The target is a PqqD family protein from Acidobacteriota.

Target sequence: MNSFPDEAFLAVVPFQALSSEPGEDGTVVLIRPKILSKRWTWLLRMMKKPNYRVKLDARGTAVWQACDGVRTVAEVAQVVAEAFPGEPDAIHRTALFIRELARGQFINLFHRPDPLS

Starting antibody Fv, numbered sequentially along each chain: VH: EVQLVESGGGVVQPGGSLRLSCAASGFTIGNNFMHWVRQAPGKGLEWVSVILPGTGNTYYADSVKGRFSISRDDSKNSLYLQMNSLRTEDTALYYCAKETIYPLDDDGFVEYFIDVWGQGTTVTVSS VL: QSVLTQPPSASGTPGQRVTISCSGSSSNIRGLYMNWYQQLPGTAPKLLIYSNNNRASGVPDRFSGSKSGTSASLAISGLQSEDEADYYCAARISPVEEVFGGGTKLTVL

A model of the two together, with the target as the first chain:
Amino acid sequence: MNSFPDEAFLAVVPFQALSSEPGEDGTVVLIRPKILSKRWTWLLRMMKKPNYRVKLDARGTAVWQACDGVRTVAEVAQVVAEAFPGEPDAIHRTALFIRELARGQFINLFHRPDPLS
Amino acid sequence: EVQLVESGGGVVQPGGSLRLSCAASGFTIGNNFMHWVRQAPGKGLEWVSVILPGTGNTYYADSVKGRFSISRDDSKNSLYLQMNSLRTEDTALYYCAKETIYPLDDDGFVEYFIDVWGQGTTVTVSS
Amino acid sequence: QSVLTQPPSASGTPGQRVTISCSGSSSNIRGLYMNWYQQLPGTAPKLLIYSNNNRASGVPDRFSGSKSGTSASLAISGLQSEDEADYYCAARISPVEEVFGGGTKLTVL
């Protein structure tokens, strides 16, 4: 359940929090450590495969690359909509994807809306 | 221990160039927001530039945009500021600064603060 | 003029409580999270308070921060002579741009 109205979320500024590597055909693979807790990150050194690798498709890659710490969610959605025209609900779907990336700790969000405004 | 050591300051004429360096130890520079902040003699702190972790995107204060270029070398764990077309008003002590994030909630919202400052390197622009 | 406005000076005597304000326009400061930096004479700035009211590691509990509406405050209780310094409020106004207040010179009488 969203903590904020969709209008307020459009002004939020998303920002990449994790590394990525090139994937196939211009896409990216996100590299997420399996342990993000500062207390337990030392366990990563003991693991054979310490990271999840998350492959993004072309649209997901476009969203990720546009999350540059300068663009608002609205601006990211506009860039993606222009790159992939003809999608209904493109702005809403992009905003939902950004929320999921943030909850998964792939991106960070700036300008937390005041819950009373 | 986390340290930042600036170097490369000096005296230069208006229109000249200087390249500042900042050697980082105790953390990985490419995983952090890295800033230059300056302080003119007897004046307050002024933000100059930032380089972002990961992508390495760069941003500048309006007063230096087009003249200054921030960069980093991950293999040397070092931050740089190339300063061109220097003006007398660029005279200042230049600090290298590490910024870290503070999580606000479980939804991905964060805030930022500078947790480590270097001691600075002095740039004087005069005829 | 800075987006963040501080009084240029403040003073107190040892043991007194002193507050230093930081204000901006209502829309600018109401949504921002404030940091406070101490700069002792001849030294680099040092983080005191982050995210409105969290003390940085090693900062005595006589330093506190708060934010209400359009104003943020740094309070120093039990004022000591070594507290004589310049104090800056600061905030991110975007994910990439940091803004500092003009600074307040605290004199301990």
């Amino acid at each position: 359940m969203n903590s904020f109205p969709d209008e307020a979320f459009l002004a939020v500024v998303p920002f990449q929090a994790l590394s990525s590597e090139p994937g196939e055909d211009g896409t990216v693979v996100l590299i997420r450590p399996k342990i993000l807790s500062k207390r337990w990150t030392w366990l990563l050194r003991m693991m054979k495969k310490p990271n999840y690798r998350v492959k993004l498709d072309a649209r997901g890659t476009a969203v990720w690359q546009a999350c540059d710490g300068v663009r608002t969610v609205a601006e990211v959605a506009q860039v993606v909509a222009e790159a992939f025209p003809g999608e209904p609900d493109a702005i809403h779907r992009t905003a939902l994807f950004i929320r999921e990336l943030a909850r998964g700790q792939f991106i960070n969000l700036f300008h937390r809306p005041d819950p009373l405004s | 221990e986390v340290q930042l050591v600036e170097s490369g300051g000096g005296v230069v004429q208006p229109g000249g160039s200087l390249r500042l360096s900042c050697a980082a130890s105790g953390f990985t520079i490419g995983n952090n927001f890295m800033h230059w902040v300056r302080q003119a003699p007897g004046k307050g702190l002024e933000w100059v530039s930032v380089i972002l972790p990961g992508t390495g995107n760069t941003y500048y204060a309006d007063s230096v945009k087009g003249r200054f270029s921030i960069s980093r070398d991950d293999s040397k764990n070092s931050l740089y500021l190339q300063m061109n077309s220097l003006r007398t008003e660029d005279t200042a002590l230049y600090y290298c600064a590490k910024e870290t994030i503070y999580p606000l909630d479980d939804d991905g919202f964060v805030e930022y603060f500078i947790d480590v400052w270097g001691q600075g390197t002095t740039v004087t622009v005069s005829s | 003029q800075s987006v963040l406005t501080q009084p240029p000076s403040a003073s107190g005597t040892p043991g007194q409580r002193v507050t230093i304000s930081c204000s901006g326009s209502s829309s600018n400061i109401r949504g921002l999270y404030m940091n406070w930096y101490q700069q002792l004479p001849g030294t680099a700035p040092k983080l005191l308070i982050y995210s409105n009211n969290n003390r940085a590691s090693g900062v005595p509990d006589r330093f506190s921060g708060s934010k209400s509406g359009t104003s943020a405050s740094l309070a120093i209780s039990g004022l000591q002579s070594e507290d004589e310094a310049d104090y800056y409020c600061a905030a991110r106004i975007s994910p990439v741009e940091e803004v500092f207040g003009g600074g307040t010179k605290l004199t301990v009488l």

Nothing here is measured in a lab: every structure and every outcome is a computer prediction.

What happens with heavy Y59R and light S94W? Result: the pair is predicted to be very damaging. Heavy Y59 originally hydrogen-bonds to the backbone of target D68 and rests against V70, while light S94 grazes target F110. The mutant has no reliable pose, so either the lost ring or the added bulk could be responsible.

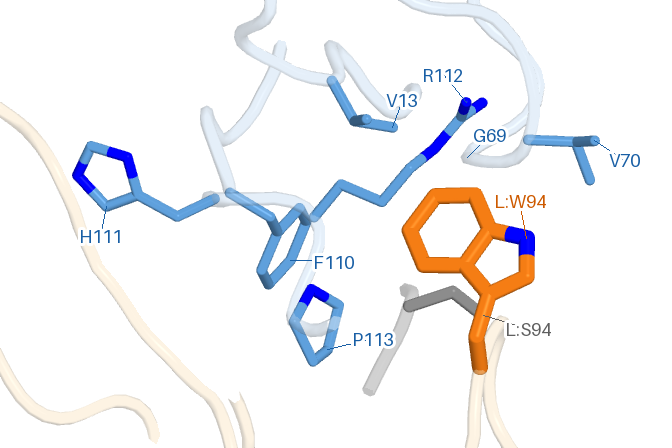
Light S94W near target V13, F110 and H111, with the old side chain gray, the new one orange and target residues blue. Only one of the repeated predictions is pictured each time, with dashes for its possible hydrogen bonds; the text counts only contacts that most of the models share.

How does heavy D105F/G108T fare? Result: the prediction is severe damage, with no trustworthy pose. In CDR-H3, D105 forms a salt bridge with target R112, and G108 makes a backbone hydrogen bond with target L109. Phenylalanine cannot keep the charge pair, and branched threonine may distort the backbone.

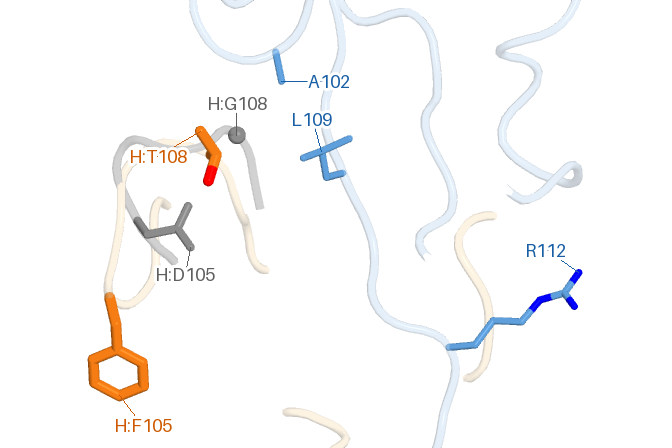
Heavy D105F/G108T with target A102, L109 and R112.

What about heavy G108Y with light R30P/Y33P? Result: this is predicted to be highly damaging. Light R30 and Y33 only brush target D114 and R112, but two prolines could reshape CDR-L1, and tyrosine may crowd the backbone pairing of heavy G108. Without a dependable pose, the causes stay entangled.

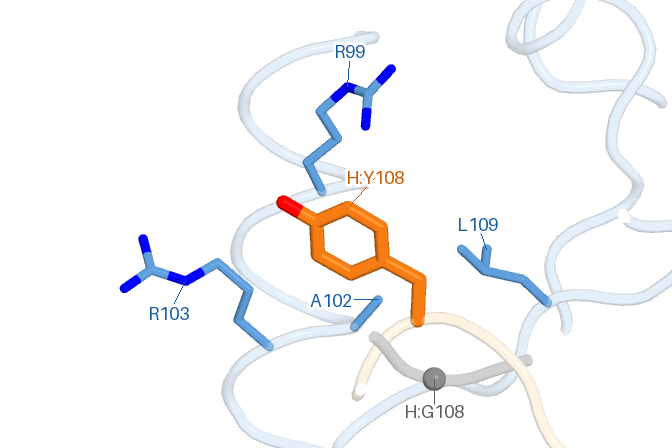
Heavy G108Y among target R99, A102, R103 and L109.

What does heavy T55I/D105R do? Result: it is predicted to be damaging. Isoleucine packs against target Q16, which threonine only skims, but the arginine finds no steady partner and may repel target R112. The pose shifts: light L32 gains target P113, while heavy D107 loses its salt bridge to target R103.

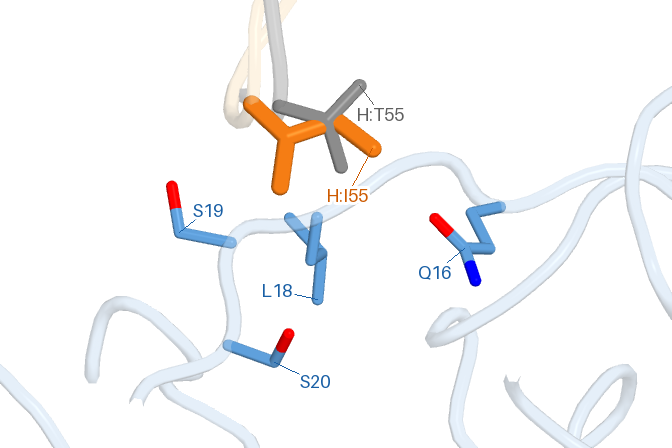
Heavy T55I near target Q16, L18 and S19, with the old binder laid onto the new pose.

How does light Y33D/I93L compare? Result: it is predicted to be tolerated, and the starting design remains the current lead. Light position 33 loses its faint contact with target R112, and light 93 slips off H111 while still grazing F110. New contacts with target Q16, K38 and G69 may offset a lost backbone bond between heavy V110 and target L109.

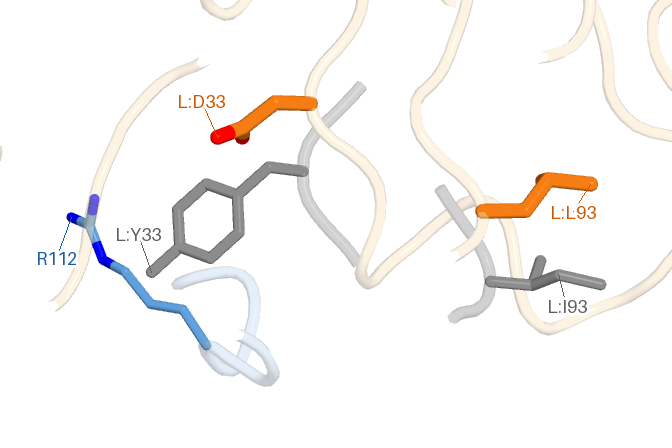
Light Y33D/I93L with target R112.

And heavy T55G with light I93L? Result: this is predicted to be advantageous and becomes the current lead. The backbone of heavy G55 now hydrogen-bonds to target Q16. Heavy G54 pairs with the backbone of target L18, and heavy G30 and N31 bond to target S19. Light L93 still only skims target F110, so dropping the threonine side chain plausibly lets the heavy loops settle closer, though neither mutation is tested alone.

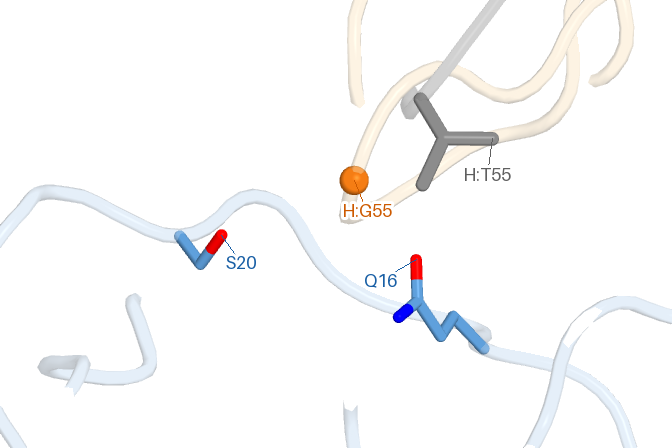
Heavy T55G beside target Q16 and S20.

Where do heavy G108M and light L93E take the design? Result: they are predicted to be very damaging, leaving no credible pose. The glutamate puts a charge beside hydrophobic target F110. Threonine, tyrosine and methionine at heavy 108 have each accompanied a collapse, suggesting that the pairing with target L109 needs glycine's small size or flexibility.

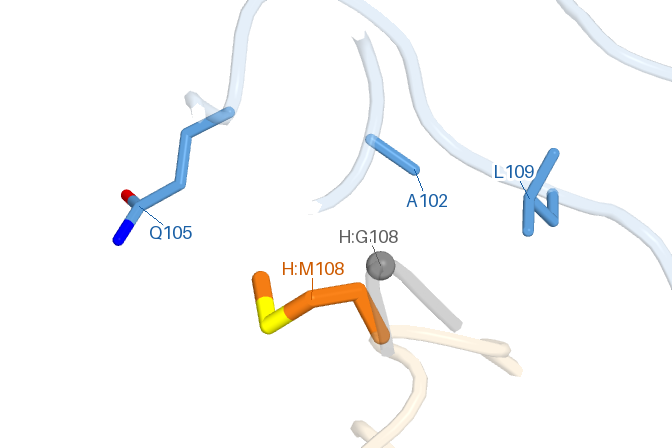
Heavy G108M near target A102, Q105 and L109.

What is the effect of heavy G56S/V110N? Result: substantial damage is predicted. Heavy N110 hydrogen-bonds to target N108 and still packs against it, but lacks valine's backbone bond to L109. Heavy S56 loses a light touch on target Q16, and heavy G55 loses its bond there. Heavy D105 and D107, both paired with target R112 in the current lead, let go. New packing on target F15 and D68 evidently does not compensate.

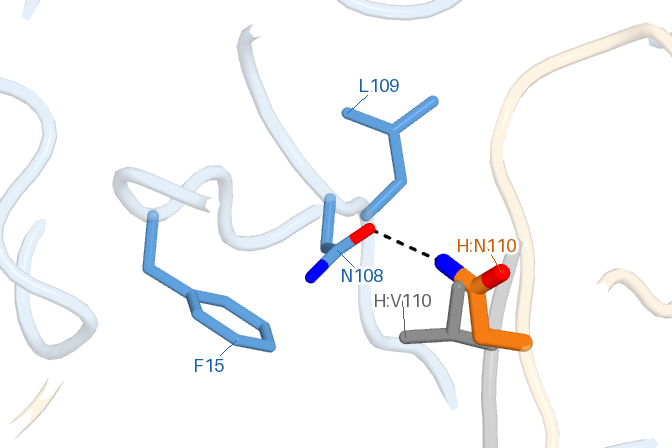
Heavy V110N with target F15, N108 and L109.

What comes of heavy G54M/D107W? Result: the pair is predicted to be severely damaging, and its pose is uncertain. Tryptophan cannot replace the salt bridge from heavy D107 to target R112. Methionine might also disturb the backbone bond from heavy G54 to target L18.

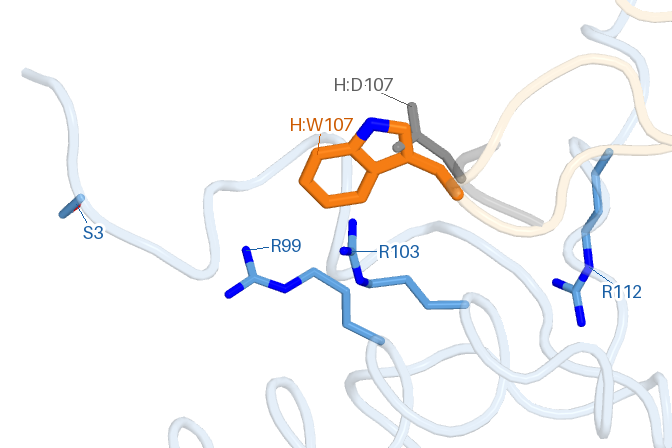
Heavy D107W among target S3, R99, R103 and R112.

How about heavy N31V/D107F? Result: this is predicted to be very damaging. Valine trades the hydrogen bond to target S19 for packing on P33, L36 and T41. Phenylalanine gives up the bridge to target R112 and just grazes R99 and L109. The pose moves, and the backbone bonds from heavy G30, G54 and G55 disappear, suggesting that the lost polar contacts help position the antibody.

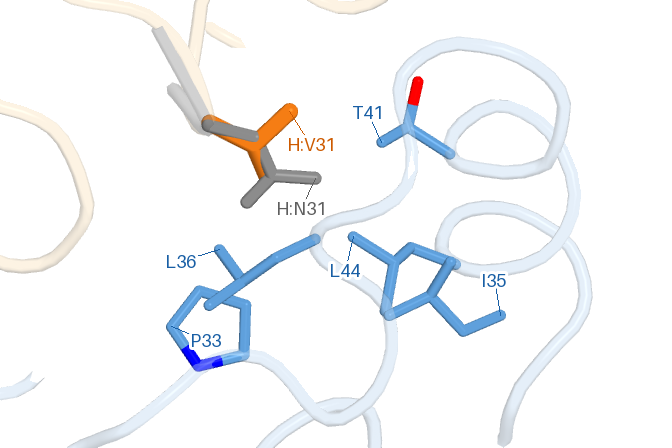
Heavy N31V near target P33, L36 and T41, with the old binder laid onto the new pose.

What follows from heavy G54F/D107E and light R92F? Result: the trio is predicted to be advantageous and is carried forward as the current lead. Heavy F54 swaps a backbone bond for packing across target A17, L18 and S19. Heavy E107 keeps the bridge to target R112 and adds a hydrogen bond to S3. Light F92 packs on target F110, as arginine does. The pose shifts and sheds hydrogen bonds to target Q16 and S19, a loss that aromatic packing and the longer acid may outweigh.

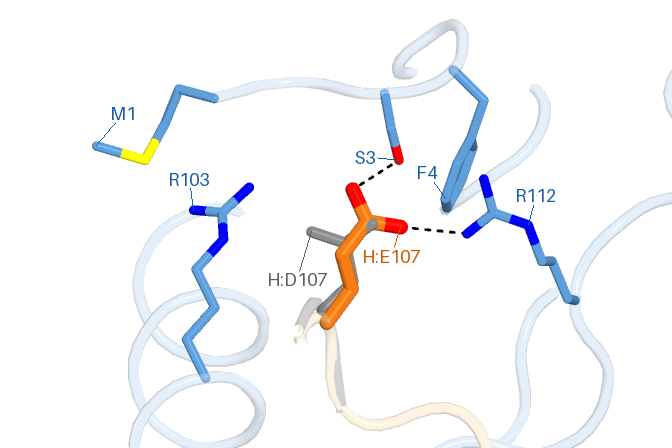
Heavy D107E with target S3, R103 and R112.

What does heavy F54G/G55R/F109I bring? Result: it is predicted to be highly damaging, with no reliable pose. Heavy F54 loses its ring, and arginine fills a position with no steady target contact. Heavy F109 nestles among target F4, V12, L109, H111, R112 and P113, a broad surface that isoleucine may cover poorly.

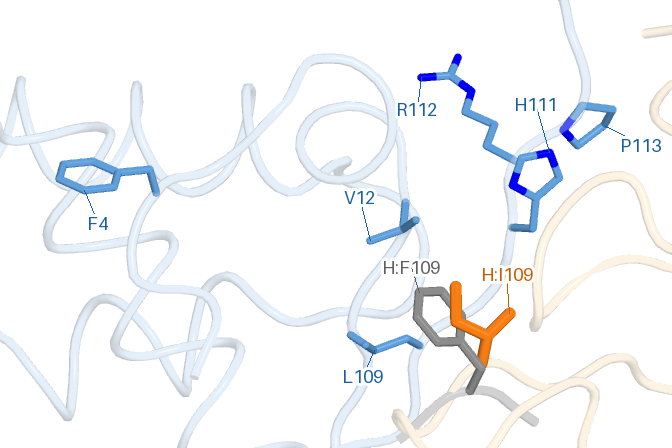
Heavy F109I among target F4, V12, L109, H111, R112 and P113.

How do heavy F109Y and light V96T perform? Result: both together are predicted to be tolerated, and the current lead stays. The tyrosine's packing narrows to target V12 and L109, while threonine loosens valine's contact with target V70 to a graze of G69 and V70. These thinner contacts do not explain the unchanged outcome.

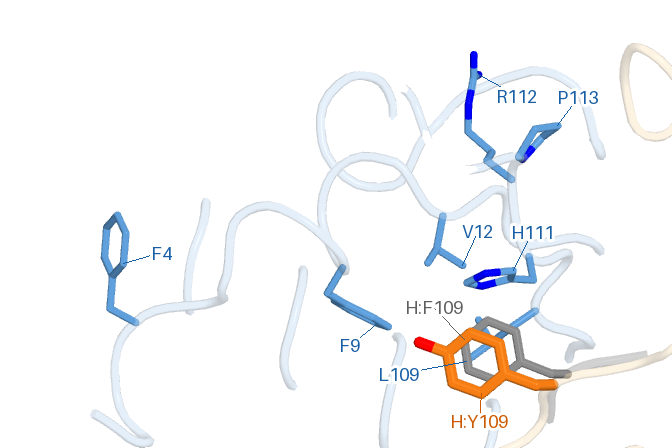
Heavy F109Y near target F4, V12, L109 and H111.

What of heavy F54Y/V110W with light S94I? Result: the prediction is severe damage, with no dependable pose. All three residues grow: heavy 54 beside target A17 to S19, light 94 beside F110, and heavy 110, where valine packs on F15 and N108 and bonds to the L109 backbone. Crowding by tryptophan is a plausible but unproven cause.

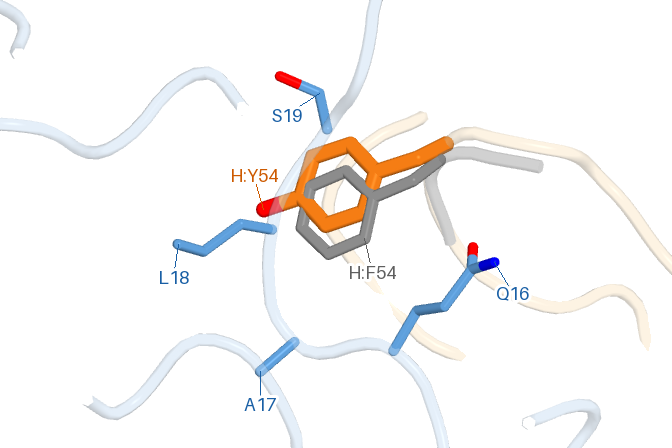
Heavy F54Y beside target A17, L18 and S19, with the variant laid onto the earlier design's pose.

What changes with heavy F54W and light L32I? Result: the pair is predicted to be damaging. The pose shifts, and tryptophan packs only on target L18, losing A17 and S19. Light 32 moves from brushing target H111 to packing on P113. The larger ring may fit this stretch less well than phenylalanine.

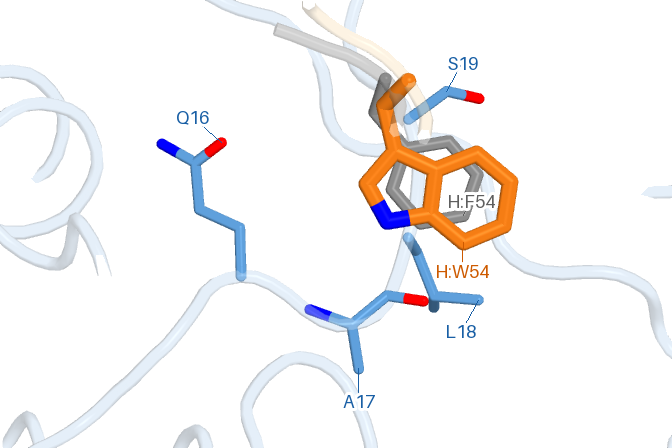
Heavy F54W with target A17, L18 and S19.

How does heavy F109Y/Y112F turn out? Result: it is predicted to be advantageous and takes over as the current lead. Heavy Y109 packs on target V12, L109 and H111, a smaller patch than before. Heavy F112 keeps tyrosine's contacts with target F15 and F110. Contacts alone do not explain the gain, but since F109Y is neutral alongside light V96T, removing a hydroxyl beside two target phenylalanines may be what helps.

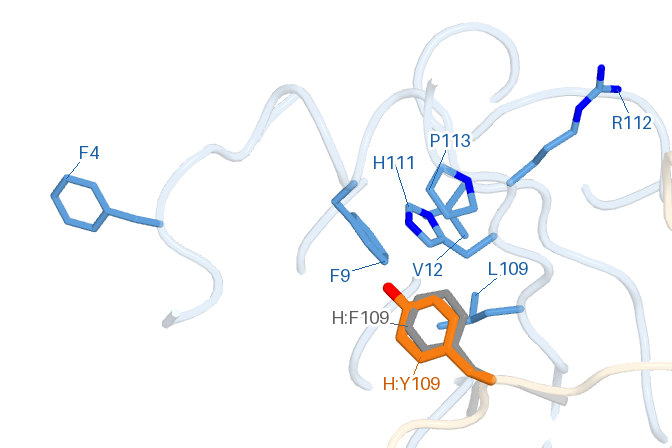
Heavy F109Y near target V12, L109 and H111.

What about heavy Y102H with light V96T? Result: this is predicted to be tolerated, with no clear gain, so neither mutation is kept. Heavy 102 has no steady target contact as either residue, and light T96 again only skims target G69 and V70 where valine packs on V70.

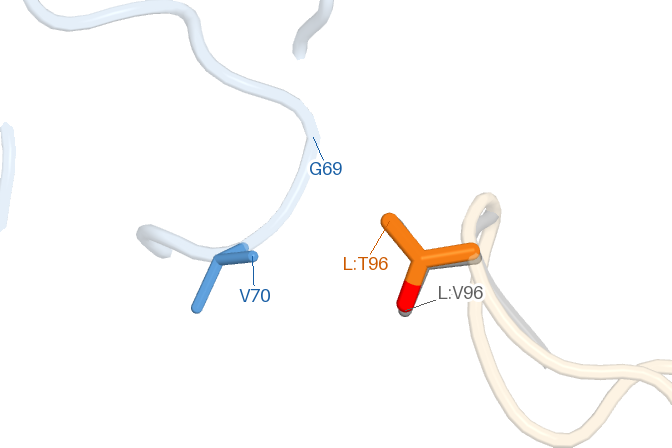
Light V96T beside target G69 and V70.

The best design carries heavy G54F/T55G/D107E/F109Y/Y112F and light R92F/I93L. Its modelled interface is confident, and it is predicted to be far better than the start.

Final sequence: VH: EVQLVESGGGVVQPGGSLRLSCAASGFTIGNNFMHWVRQAPGKGLEWVSVILPFGGNTYYADSVKGRFSISRDDSKNSLYLQMNSLRTEDTALYYCAKETIYPLDDEGYVEFFIDVWGQGTTVTVSS VL: QSVLTQPPSASGTPGQRVTISCSGSSSNIRGLYMNWYQQLPGTAPKLLIYSNNNRASGVPDRFSGSKSGTSASLAISGLQSEDEADYYCAAFLSPVEEVFGGGTKLTVL

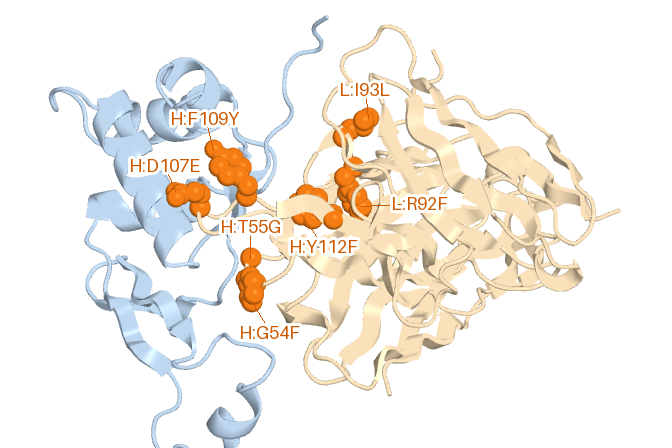
The final complex, with the target pale blue, the binder pale orange and side chains that differ from the start as orange spheres.

So what does this target want? The predictions favor hydrophobic cover for target F15 and F110, supplied by heavy F33, I101, V110 and F112 and light P95. They favor backbone pairing with target L109 through glycine at heavy 108 and valine at 110, with phenylalanine or tyrosine between them.

Around that core, they favor an acid at heavy 107 within reach of target R103 or R112; the final glutamate pairs with R103. Phenylalanine at heavy 54 suits target A17 to S19, with glycine next door at 55. Heavy Y59 holds target D68 and V70, while light 96 accepts valine or threonine.

The predictions argue against side chains at heavy 108, bulky or polar replacements at heavy 110, tryptophan at heavy 54, and swapping the CDR-H3 acids for aromatic or basic residues. Because every design changes several residues, these preferences remain inferences from combinations.